# Designing a Minibinder Against MftE

The target is MftE from Actinomycetota, a putative creatinine amidohydrolase family protein of the mycofactocin system.

Target sequence: MPERPDQHPLDDSARLVDRTWPTVGTPFLLVPVGATEQHGPHLPLDVDATIAQTVADRLAARSRDRGDDAVVAPLIAFGSSGEHQDFPGTLSIGTAALQLMLIELGRSASSWAPRVVFVNAHGGNLDALVASVRVLRSEGRDAAWLPCAADDGGRHDAHAGYDETSIMAHLRAPAIRFDRFEPGATDPITALLPRLRTGGVRAVSPNGVLGDPRGASAEAGEQLLATIVDAAWRRLTGVVADDGRLVPAAGDRGGTDD

Starting binder, 90 residues: MSLKERLREIAKSNGADEAIDEMVEVVVEELEEIKKNGNLTPFSTIDLLEEMFDVAEEYGFDPEEAMELVMERLDDDLRDEVIEFLDMMI

Modelled complex:
Amino acid sequence: MPERPDQHPLDDSARLVDRTWPTVGTPFLLVPVGATEQHGPHLPLDVDATIAQTVADRLAARSRDRGDDAVVAPLIAFGSSGEHQDFPGTLSIGTAALQLMLIELGRSASSWAPRVVFVNAHGGNLDALVASVRVLRSEGRDAAWLPCAADDGGRHDAHAGYDETSIMAHLRAPAIRFDRFEPGATDPITALLPRLRTGGVRAVSPNGVLGDPRGASAEAGEQLLATIVDAAWRRLTGVVADDGRLVPAAGDRGGTDD
Amino acid sequence: MSLKERLREIAKSNGADEAIDEMVEVVVEELEEIKKNGNLTPFSTIDLLEEMFDVAEEYGFDPEEAMELVMERLDDDLRDEVIEFLDMMI
């Protein structure tokens, strides 16, 4: 058996696009799903894309540290963001187009990847994700999705507030307009949901913020992102629920096996 | 009879205050039943709530009031679960 490795440094990359076709192998695939949408006057339009990419990258790194070949697909930078469409800069492709894209991408990936996991950072994408994963699984493909969300009940706000601003202060501080922090709609999500459904974000919050970015910090963002990645890891290594969502295995928090 | 059809019958048959209370009671019971059967997911939760919102809008009732009443009447564990699922979808 010839054992001479003629490897290029990128042949083993965690980013799919850095490999060439003979060296792709049979990795499982993480597909970051973000959006291009308003995040208040202080954050760039790619917050969800940034978070999805970062979480997917860290999940791939953890998988590879334990000997599993995992790669990250090109970011899906356009999502279903119709609730933000009244704000300039939002680029929504709508639920129907996103659903078709995810289905066809999953079909294509399944021809060579034994598993495809959509790593989603935007709530507006969920209808498309659930529907597309259901189709893919009905076709016998190992497809699933997981959210970029903590599972400890520590959420502060729904959109462009303390949490996302802190994460972005950690990841991309130069992109933040620190002099533009203003609170938006600070009502509980349960009070906001019916209004968001009928009027979109602009009707509820003229500045586009659902929460309050004041007090956000890079330190808080680093901690929250670590919590989100840990929760995503427990989901990735857990089981697939009936709706295609990855959930932690029973007793995940207890760690009885050491 | 579908959940939406049940809610429509309530909306047709009652004064506004009584209709909202009865609709809310039915929605709480359905959430409890879905949880009992192991079928409570982000999708089933949102789908159920949207049926309530659709009927409320159709008959001119305040969906924010209905949502508030649902959340008040859920037990603490179910309320927390519903909030967690809503957080995923926003």
């Amino acid at each position: 058996m010839p054992e001479r490795p003629d490897q290029h440094p990128l042949d083993d990359s965690a980013r799919l696009v850095d490999r060439t076709w003979p060296t792709v192998g049979t990795p499982f695939l993480l597909v970051p799903v973000g959006a291009t949408e308003q995040h208040g006057p202080h954050l760039p339009l790619d917050v969800d894309a940034t978070i999805a990419q970062t979480v997917a990258d860290r999940l791939a790194a953890r998988s590879r540290d334990r000997g599993d070949d995992a790669v990250v697909a090109p970011l899906i930078a356009f999502g279903s963001s119709g609730e933000h469409q009244d704000f300039p800069g939002t680029l929504s492709i709508g639920t129907a187009a996103l659903q078709l894209m995810l289905i066809e991408l999953g079909r294509s990936a399944s021809s060579w990847a034994p598993r495809v996991v959509f790593v989603n950072a935007h709530g507006g994408n969920l209808d498309a994700l659930v529907a597309s994963v259901r189709v893919l699984r009905s076709e016998g493909r190992d497809a699933a999705w997981l959210p970029c969300a903590a599972d400890d009940g520590g959420r502060h706000d729904a959109h462009a507030g303390y949490d996302e601003t802190s994460i972005m202060a950690h990841l991309r501080a130069p992109a933040i307009r620190f002099d533009r922090f203003e609170p938006g709609a600070t009502d509980p999500i349960t009070a906001l949901l019916p209004r968001l459904r009928t009027g979109g974000v602009r009707a509820v919050s003229p500045n586009g913020v659902l929460g309050d970015p004041r007090g956000a910090s890079a330190e808080a963002g680093e901690q929250l992102l670590a919590t989100i990645v840990d929760a995503a890891w427990r989901r990735l290594t857990g089981v697939v629920a009936d709706d295609g969502r990855l959930v932690p295995a029973a007793g995940d928090r207890g760690g009885t096996d050491d | 009879m579908s959940l939406k059809e049940r809610l429509r019958e309530i909306a047709k048959s009652n004064g506004a205050d009584e209709a909202i209370d009865e609709m809310v009671e039915v929605v709480v019971e359905e959430l409890e039943e879905i949880k009992k059967n192991g079928n409570l997911t982000p999708f089933s939760t949102i789908d159920l709530l949207e049926e309530m919102f659709d009927v409320a809008e159709e008959y001119g009732f305040d969906p924010e009031e209905a949502m508030e009443l649902v959340m008040e009447r859920l037990d603490d564990d179910l309320r927390d679960e519903v909030i967690e699922f809503l957080d995923m979808m926003i």

The site includes a helical stretch where target Ile189, Leu193 and Pro194 offer nonpolar surface beside the positively charged Arg195 and Arg197. It extends to target Leu126 on another helix, Pro147 and Arg245 on strands, and several loops.

All structures and binding outcomes here are computed rather than measured. Each design modifies the baseline, meaning the best design so far.

## Design 1

Four binder substitutions come together: proline 42 to glutamate, methionine 71 to glycine, methionine 89 to leucine and isoleucine 90 to asparagine. The first three originally touch target Arg245, Thr190 and Leu126, respectively, while Ile90 meets target Ala158 and Ile189.

This set is predicted to disfavor complex formation strongly, so the baseline stays. No reliable binding arrangement emerges. Glycine may destabilize helix 4, and asparagine may suit a nonpolar contact poorly.

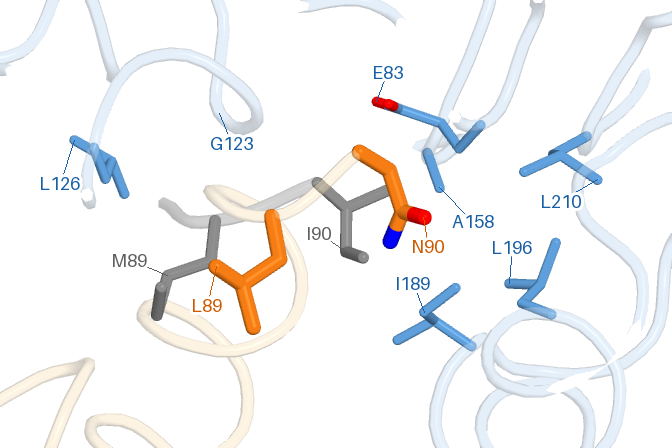
Isoleucine 90 to asparagine and methionine 89 to leucine, with old side chains gray, new ones orange, and target residues including Leu126, Ala158 and Ile189 blue. In every panel, a dashed line is a polar contact in that particular model; the text follows the consensus of the predictions, so the two can differ.

## Design 2

We change proline 42 to arginine, glutamate 64 to isoleucine, and both aspartate 87 and methionine 88 to tryptophan. Binder Pro42 touches target Arg245, Glu64 pairs with target Arg195, Asp87 grazes target Arg155 and Ile189, and Met88 rests against target Pro147 and Arg245.

Per the model, binding moves downward, and the baseline is kept. The binder's placement is uncertain; a lost salt bridge and two bulky rings are plausible causes.

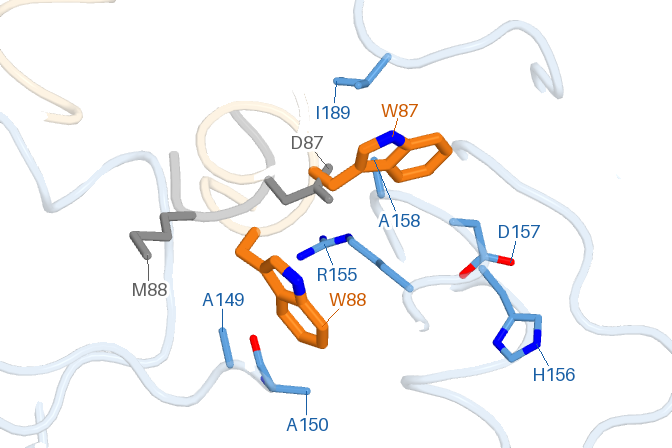
Methionine 88 and aspartate 87 to tryptophan, overlaid on the earlier design's pose, with target Ala149, Arg155 and Ile189.

## Design 3

The single substitution is phenylalanine 53 to glutamate, on helix 3. The original ring lies against target Leu193, Pro194 and Arg197.

This variant is predicted to bind less strongly and is dropped. It yields no dependable complex, but we can infer that a carboxylate, which is costly to remove from water, covers leucine and proline poorly, even with an arginine nearby.

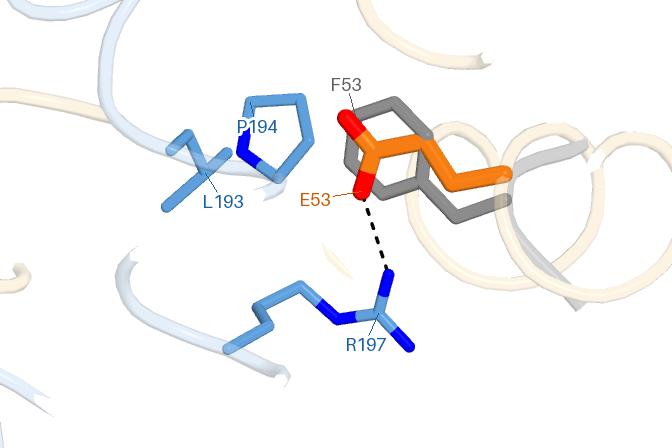
Phenylalanine 53 to glutamate, with target Leu193, Pro194 and Arg197.

## Design 4

On helix 5, we change methionine 88 to tyrosine. The methionine contacts target Pro147 and Arg245.

The predicted effect on binding is roughly neutral, so methionine stays. Tyrosine keeps target Pro147, adds Leu126 and Ala149, and hydrogen-bonds to Asn120, but leaves Arg245. The gains and losses may simply balance.

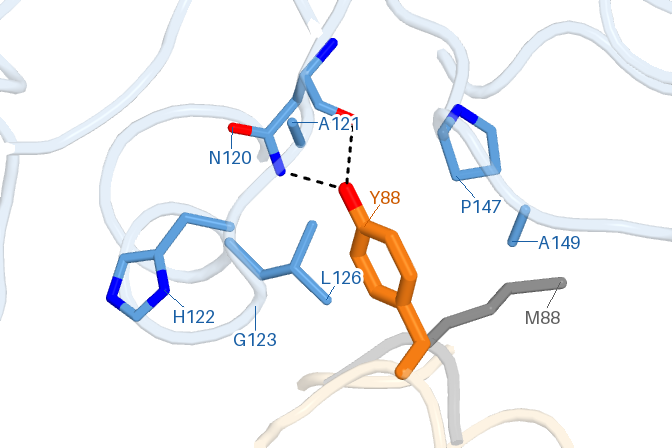
Methionine 88 to tyrosine, with target Asn120, Leu126, Pro147 and Ala149.

## Design 5

Here we change glutamate 64 to aspartate, phenylalanine 85 to histidine, leucine 86 to tyrosine and isoleucine 90 to valine. Binder Glu64 contacts target Pro194 and Arg195, Phe85 brushes target Arg245, Leu86 meets target Leu193, and Ile90 meets target Ala158 and Ile189.

The combination is expected to disfavor complex formation by a wide margin and is discarded. Without a trustworthy structure, we can only suggest that aspartate shortens the reach to target Arg195, or that tyrosine crowds target Leu193.

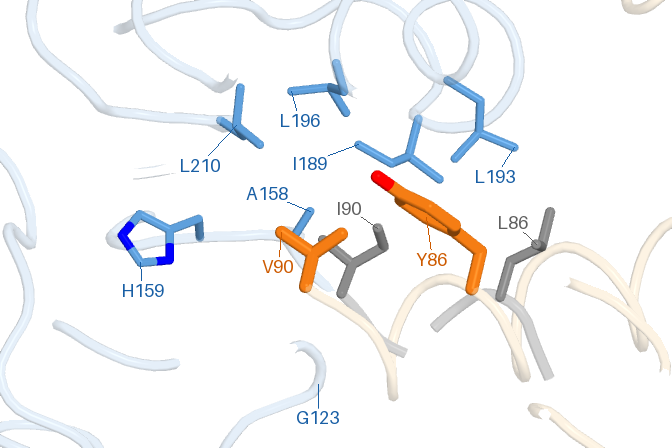
Isoleucine 90 to valine and leucine 86 to tyrosine, with target Ala158, Ile189 and Leu193.

## Design 6

The substitutions are glutamates 50 and 57 to glutamine, glutamate 84 to lysine and leucine 86 to arginine. Binder Glu50 touches target Arg197, with which Glu57 forms a salt bridge. Binder Glu84 skims target Asp151, and Leu86 contacts target Leu193.

Modelled binding moves sharply downward, leaving the baseline unchanged. No clear binding mode is found. Placing a charge against target Leu193 may contribute, as may removing acids near target Arg197.

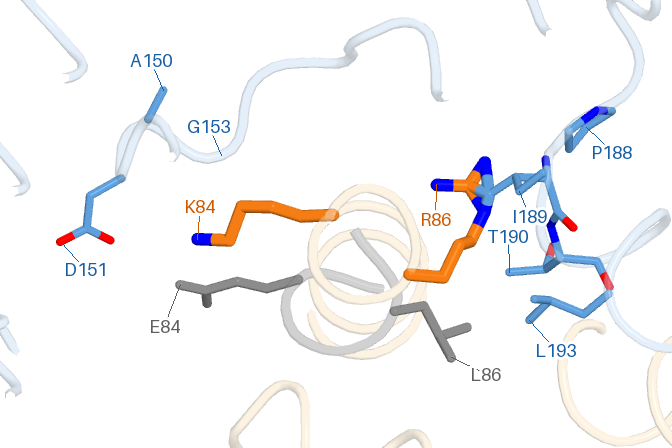
Leucine 86 to arginine and glutamate 84 to lysine, with target Asp151, Ile189 and Leu193.

## Design 7

We change phenylalanine 43 to valine, isoleucine 46 to leucine, glutamate 84 to lysine and methionine 89 to alanine. Binder Phe43 touches target Val130, Ile46 has no consistent partner, Glu84 skims target Asp151, and Met89 rests on target Leu126.

This variant is predicted to bind much more strongly, and all four substitutions enter the baseline. Binder Val43 now meets target Leu126, and Leu46 reaches target Leu193. Binder Ala89 only grazes target Gly123, Gly124 and Leu126, while Lys84 remains peripheral. Trimming two large side chains may let the helices seat better, although no substitution is tested alone.

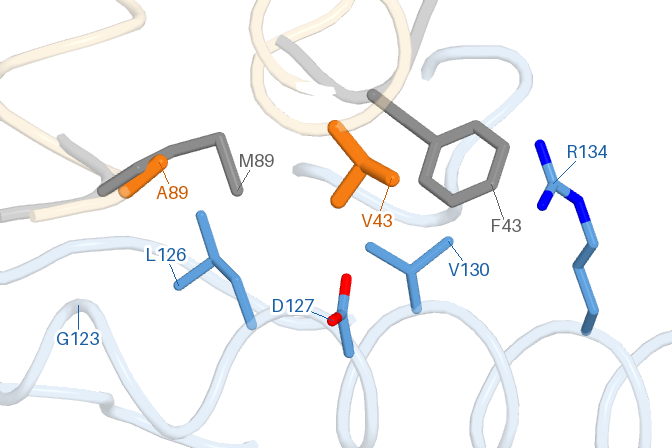
Phenylalanine 43 to valine and methionine 89 to alanine, with target Gly123, Leu126 and Val130.

## Design 8

The substitutions are threonine 41 to serine, aspartate 87 to leucine, alanine 89 to serine and isoleucine 90 to valine. Binder Thr41 touches target Asp243, and Asp87 now forms a salt bridge and a backbone hydrogen bond with target Arg155. Binder Ala89 grazes target Leu126, and Ile90 contacts target Ile189 and Leu193.

The computed effect is about neutral, and none is retained. Both serines make only light contact. Binder Leu87 trades target Arg155 for His156, Ala158 and Ile189, and binder Val90 also meets the latter two. Added nonpolar packing may offset the lost polar bonds.

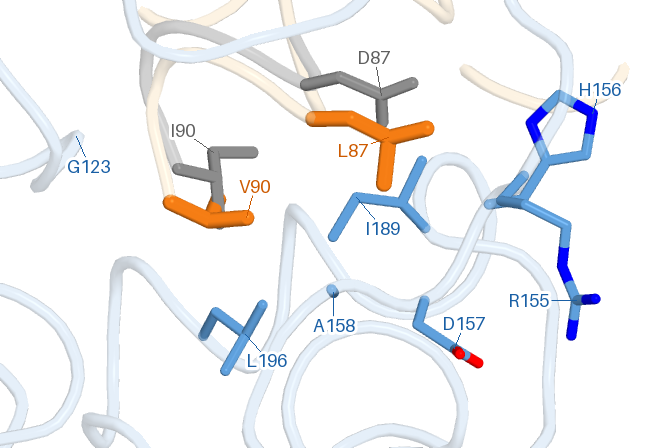
Isoleucine 90 to valine and aspartate 87 to leucine, with target Arg155, Ala158 and Ile189.

## Design 9

We change glutamate 50 to glutamine, phenylalanine 53 to isoleucine, methionine 67 to lysine and phenylalanine 85 to methionine. Binder Glu50 and Phe53 share target Arg197, and the ring also covers target Leu193 and Pro194. Binder Met67 meets target Thr190, and Phe85 meets target Arg245.

These changes are predicted to disfavor complex formation heavily, so the baseline holds. The binder cannot be placed reliably. Losing two aromatic surfaces and charging a packing position could each matter.

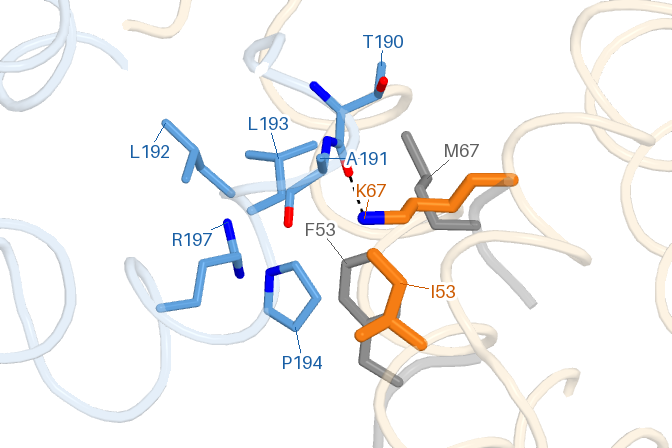
Methionine 67 to lysine and phenylalanine 53 to isoleucine, with target Thr190, Leu193 and Pro194.

## Design 10

On helix 3, we change glutamate 57 to arginine. The glutamate forms a salt bridge with target Arg197.

Per the model, binding moves upward, and Arg57 joins the baseline. It hydrogen-bonds to the backbone of target Pro194 and lies against Thr198. Target Arg197 exchanges binder Phe53 and Asp54 for packing with Leu46 and a salt bridge with Glu50. Elsewhere, binder Asp87 loses its salt bridge, and Asp47 approaches the like-charged target Asp127. The new contacts apparently outweigh these costs, so an existing salt bridge need not be a position's best use.

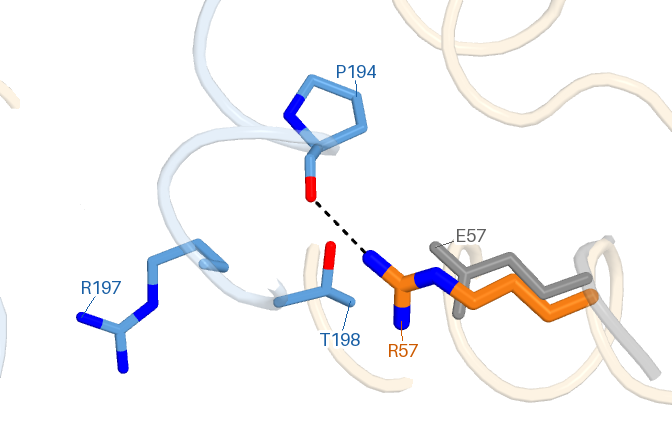
Glutamate 57 to arginine, with target Pro194, Arg197 and Thr198.

## Design 11

The substitutions are leucine 46 to methionine, phenylalanine 53 to asparagine, aspartate 80 to leucine and isoleucine 83 to phenylalanine. Binder Leu46 contacts target Leu193 and Arg197, and Phe53 covers target Leu193 and Pro194. Binder Asp80 lacks a regular partner, and Ile83 brushes target Thr190.

This variant is expected to bind far less strongly and is set aside. Binder Met46 keeps target Leu193, while Leu80 and Phe83 gain target Gly153 and Ile189, respectively. However, binder Asn53 hardly reaches target Pro194, and binder Pro42 and Val43 leave target Leu126. Losing the ring is a reasonable suspect, given Design 3.

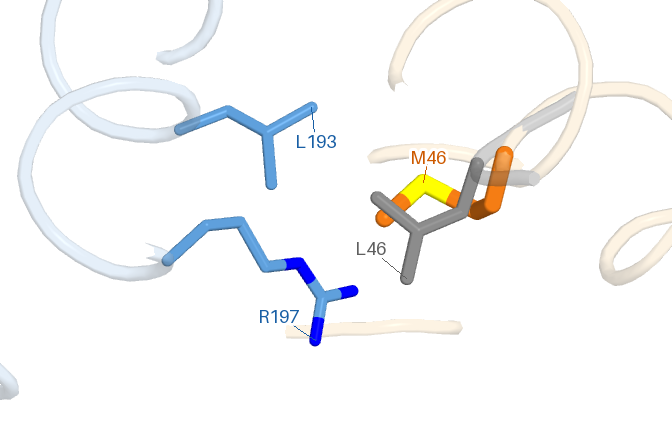
Leucine 46 to methionine, with target Leu193 and Arg197.

## Design 12

In a binder loop, we change asparagine 39 to arginine. The asparagine lightly touches target Asp242.

The expected effect on binding is essentially neutral, and asparagine stays. Arginine finds no lasting partner, suggesting that a nearby opposite charge is not enough to secure a salt bridge.

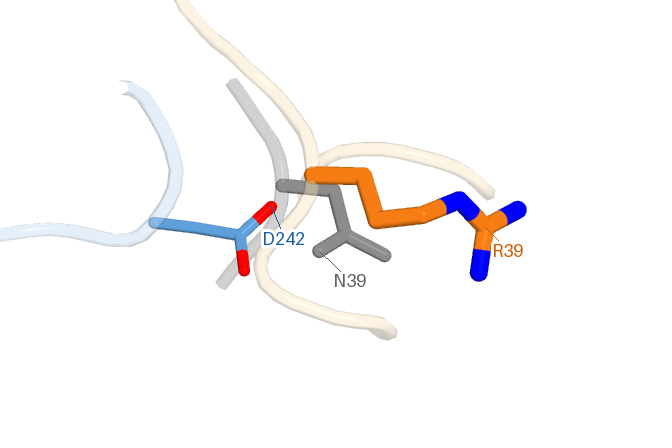
Asparagine 39 to arginine, with target Asp242.

## Design 13

We change glutamate 64 to glutamine, phenylalanine 85 to methionine, aspartate 87 to phenylalanine and isoleucine 90 to alanine. Binder Glu64 pairs with target Arg195, Phe85 touches target Arg245, Asp87 touches target His156, and Ile90 contacts target Ile189, Leu193 and Leu196.

The set is computed to disfavor complex formation greatly and is not adopted. Binder Gln64 trades its salt bridge for a hydrogen bond to the backbone of target Thr190, and Phe87 meets target Asp157, Ala158 and Ile189. Binder Met85 disengages, and Ala90 makes only glancing contacts. The lost charge pair and packing plausibly outweigh the additions.

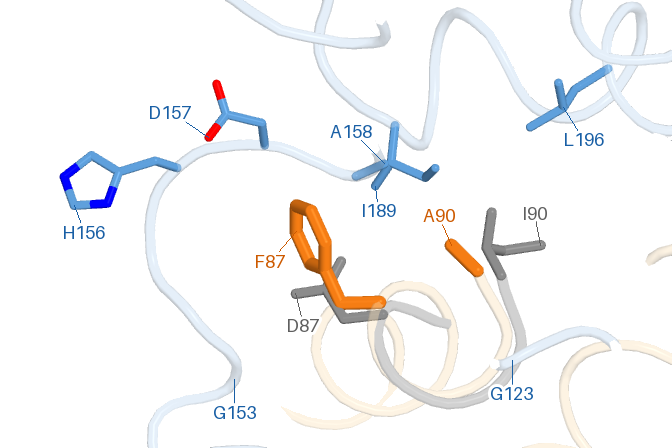
Isoleucine 90 to alanine and aspartate 87 to phenylalanine, with target Ala158, Ile189 and Leu196.

## Design 14

The substitutions are serine 44 to arginine, glutamate 50 to aspartate, leucine 86 to isoleucine and aspartate 87 to lysine. Binder Ser44 has no stable contact, Glu50 pairs with target Arg197, Leu86 meets target Leu193, and Asp87 touches target His156.

Predicted binding moves upward, making this the baseline. Binder Arg44 remains unengaged, and Asp50 preserves the salt bridge. Binder Ile86 and Lys87 both gain target Ile189, and the lysine hydrogen-bonds to the backbone of target Gly154. These gains may outweigh binder Val43 leaving target Val130 and Ile90 leaving target Leu193, but individual contributions are unresolved.

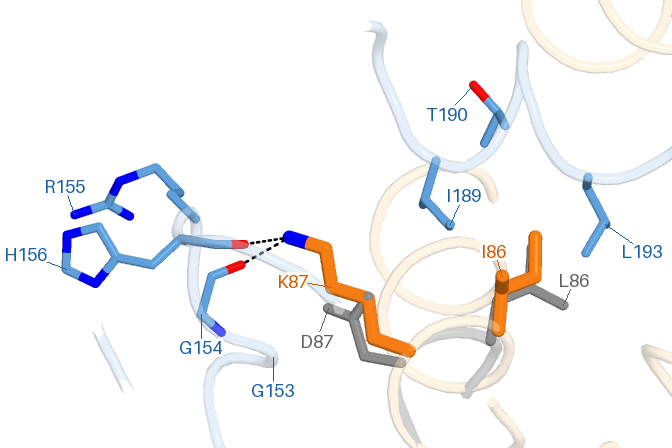
Aspartate 87 to lysine and leucine 86 to isoleucine, with target Gly154, Ile189 and Leu193.

## What the target wants

Design 14 is the best overall, with predicted binding far better than at the start. It combines the substitutions of Designs 7, 10 and 14.

Final sequence: MSLKERLREIAKSNGADEAIDEMVEVVVEELEEIKKNGNLTPVRTLDLLDEMFDVAREYGFDPEEAMELVMERLDDDLRDEVIKFIKMAI

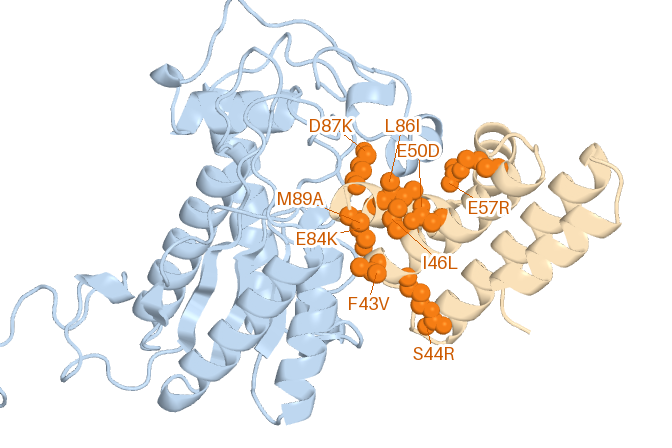
The whole final complex, with the target pale blue, the binder pale orange, and side chains that differ from the start as orange spheres.

The predictions favor nonpolar coverage of target Ile189, Leu193, Pro194 and Leu196, supplied by binder Leu46, Phe53, Ile86 and Ile90. Binder Met67 and Met71 cover target Thr190, Phe85 meets target Arg245, and methionine or tyrosine at binder position 88 suits target Pro147. Near target Leu126, the smaller binder Val43 and Ala89 are favored as part of a group.

Around this core, the favored design pairs acids at binder positions 50 and 64 with target Arg197 and Arg195, and places long basic side chains at binder positions 57 and 87, where they can reach target backbone. Single substitutions support Phe53 and Arg57 most directly.

The predictions argue against replacing the ring at binder position 53. More tentatively, because these changes come in groups, they discourage replacing binder Glu64 or Phe85, putting arginine or tyrosine at position 86, and putting alanine or asparagine at position 90.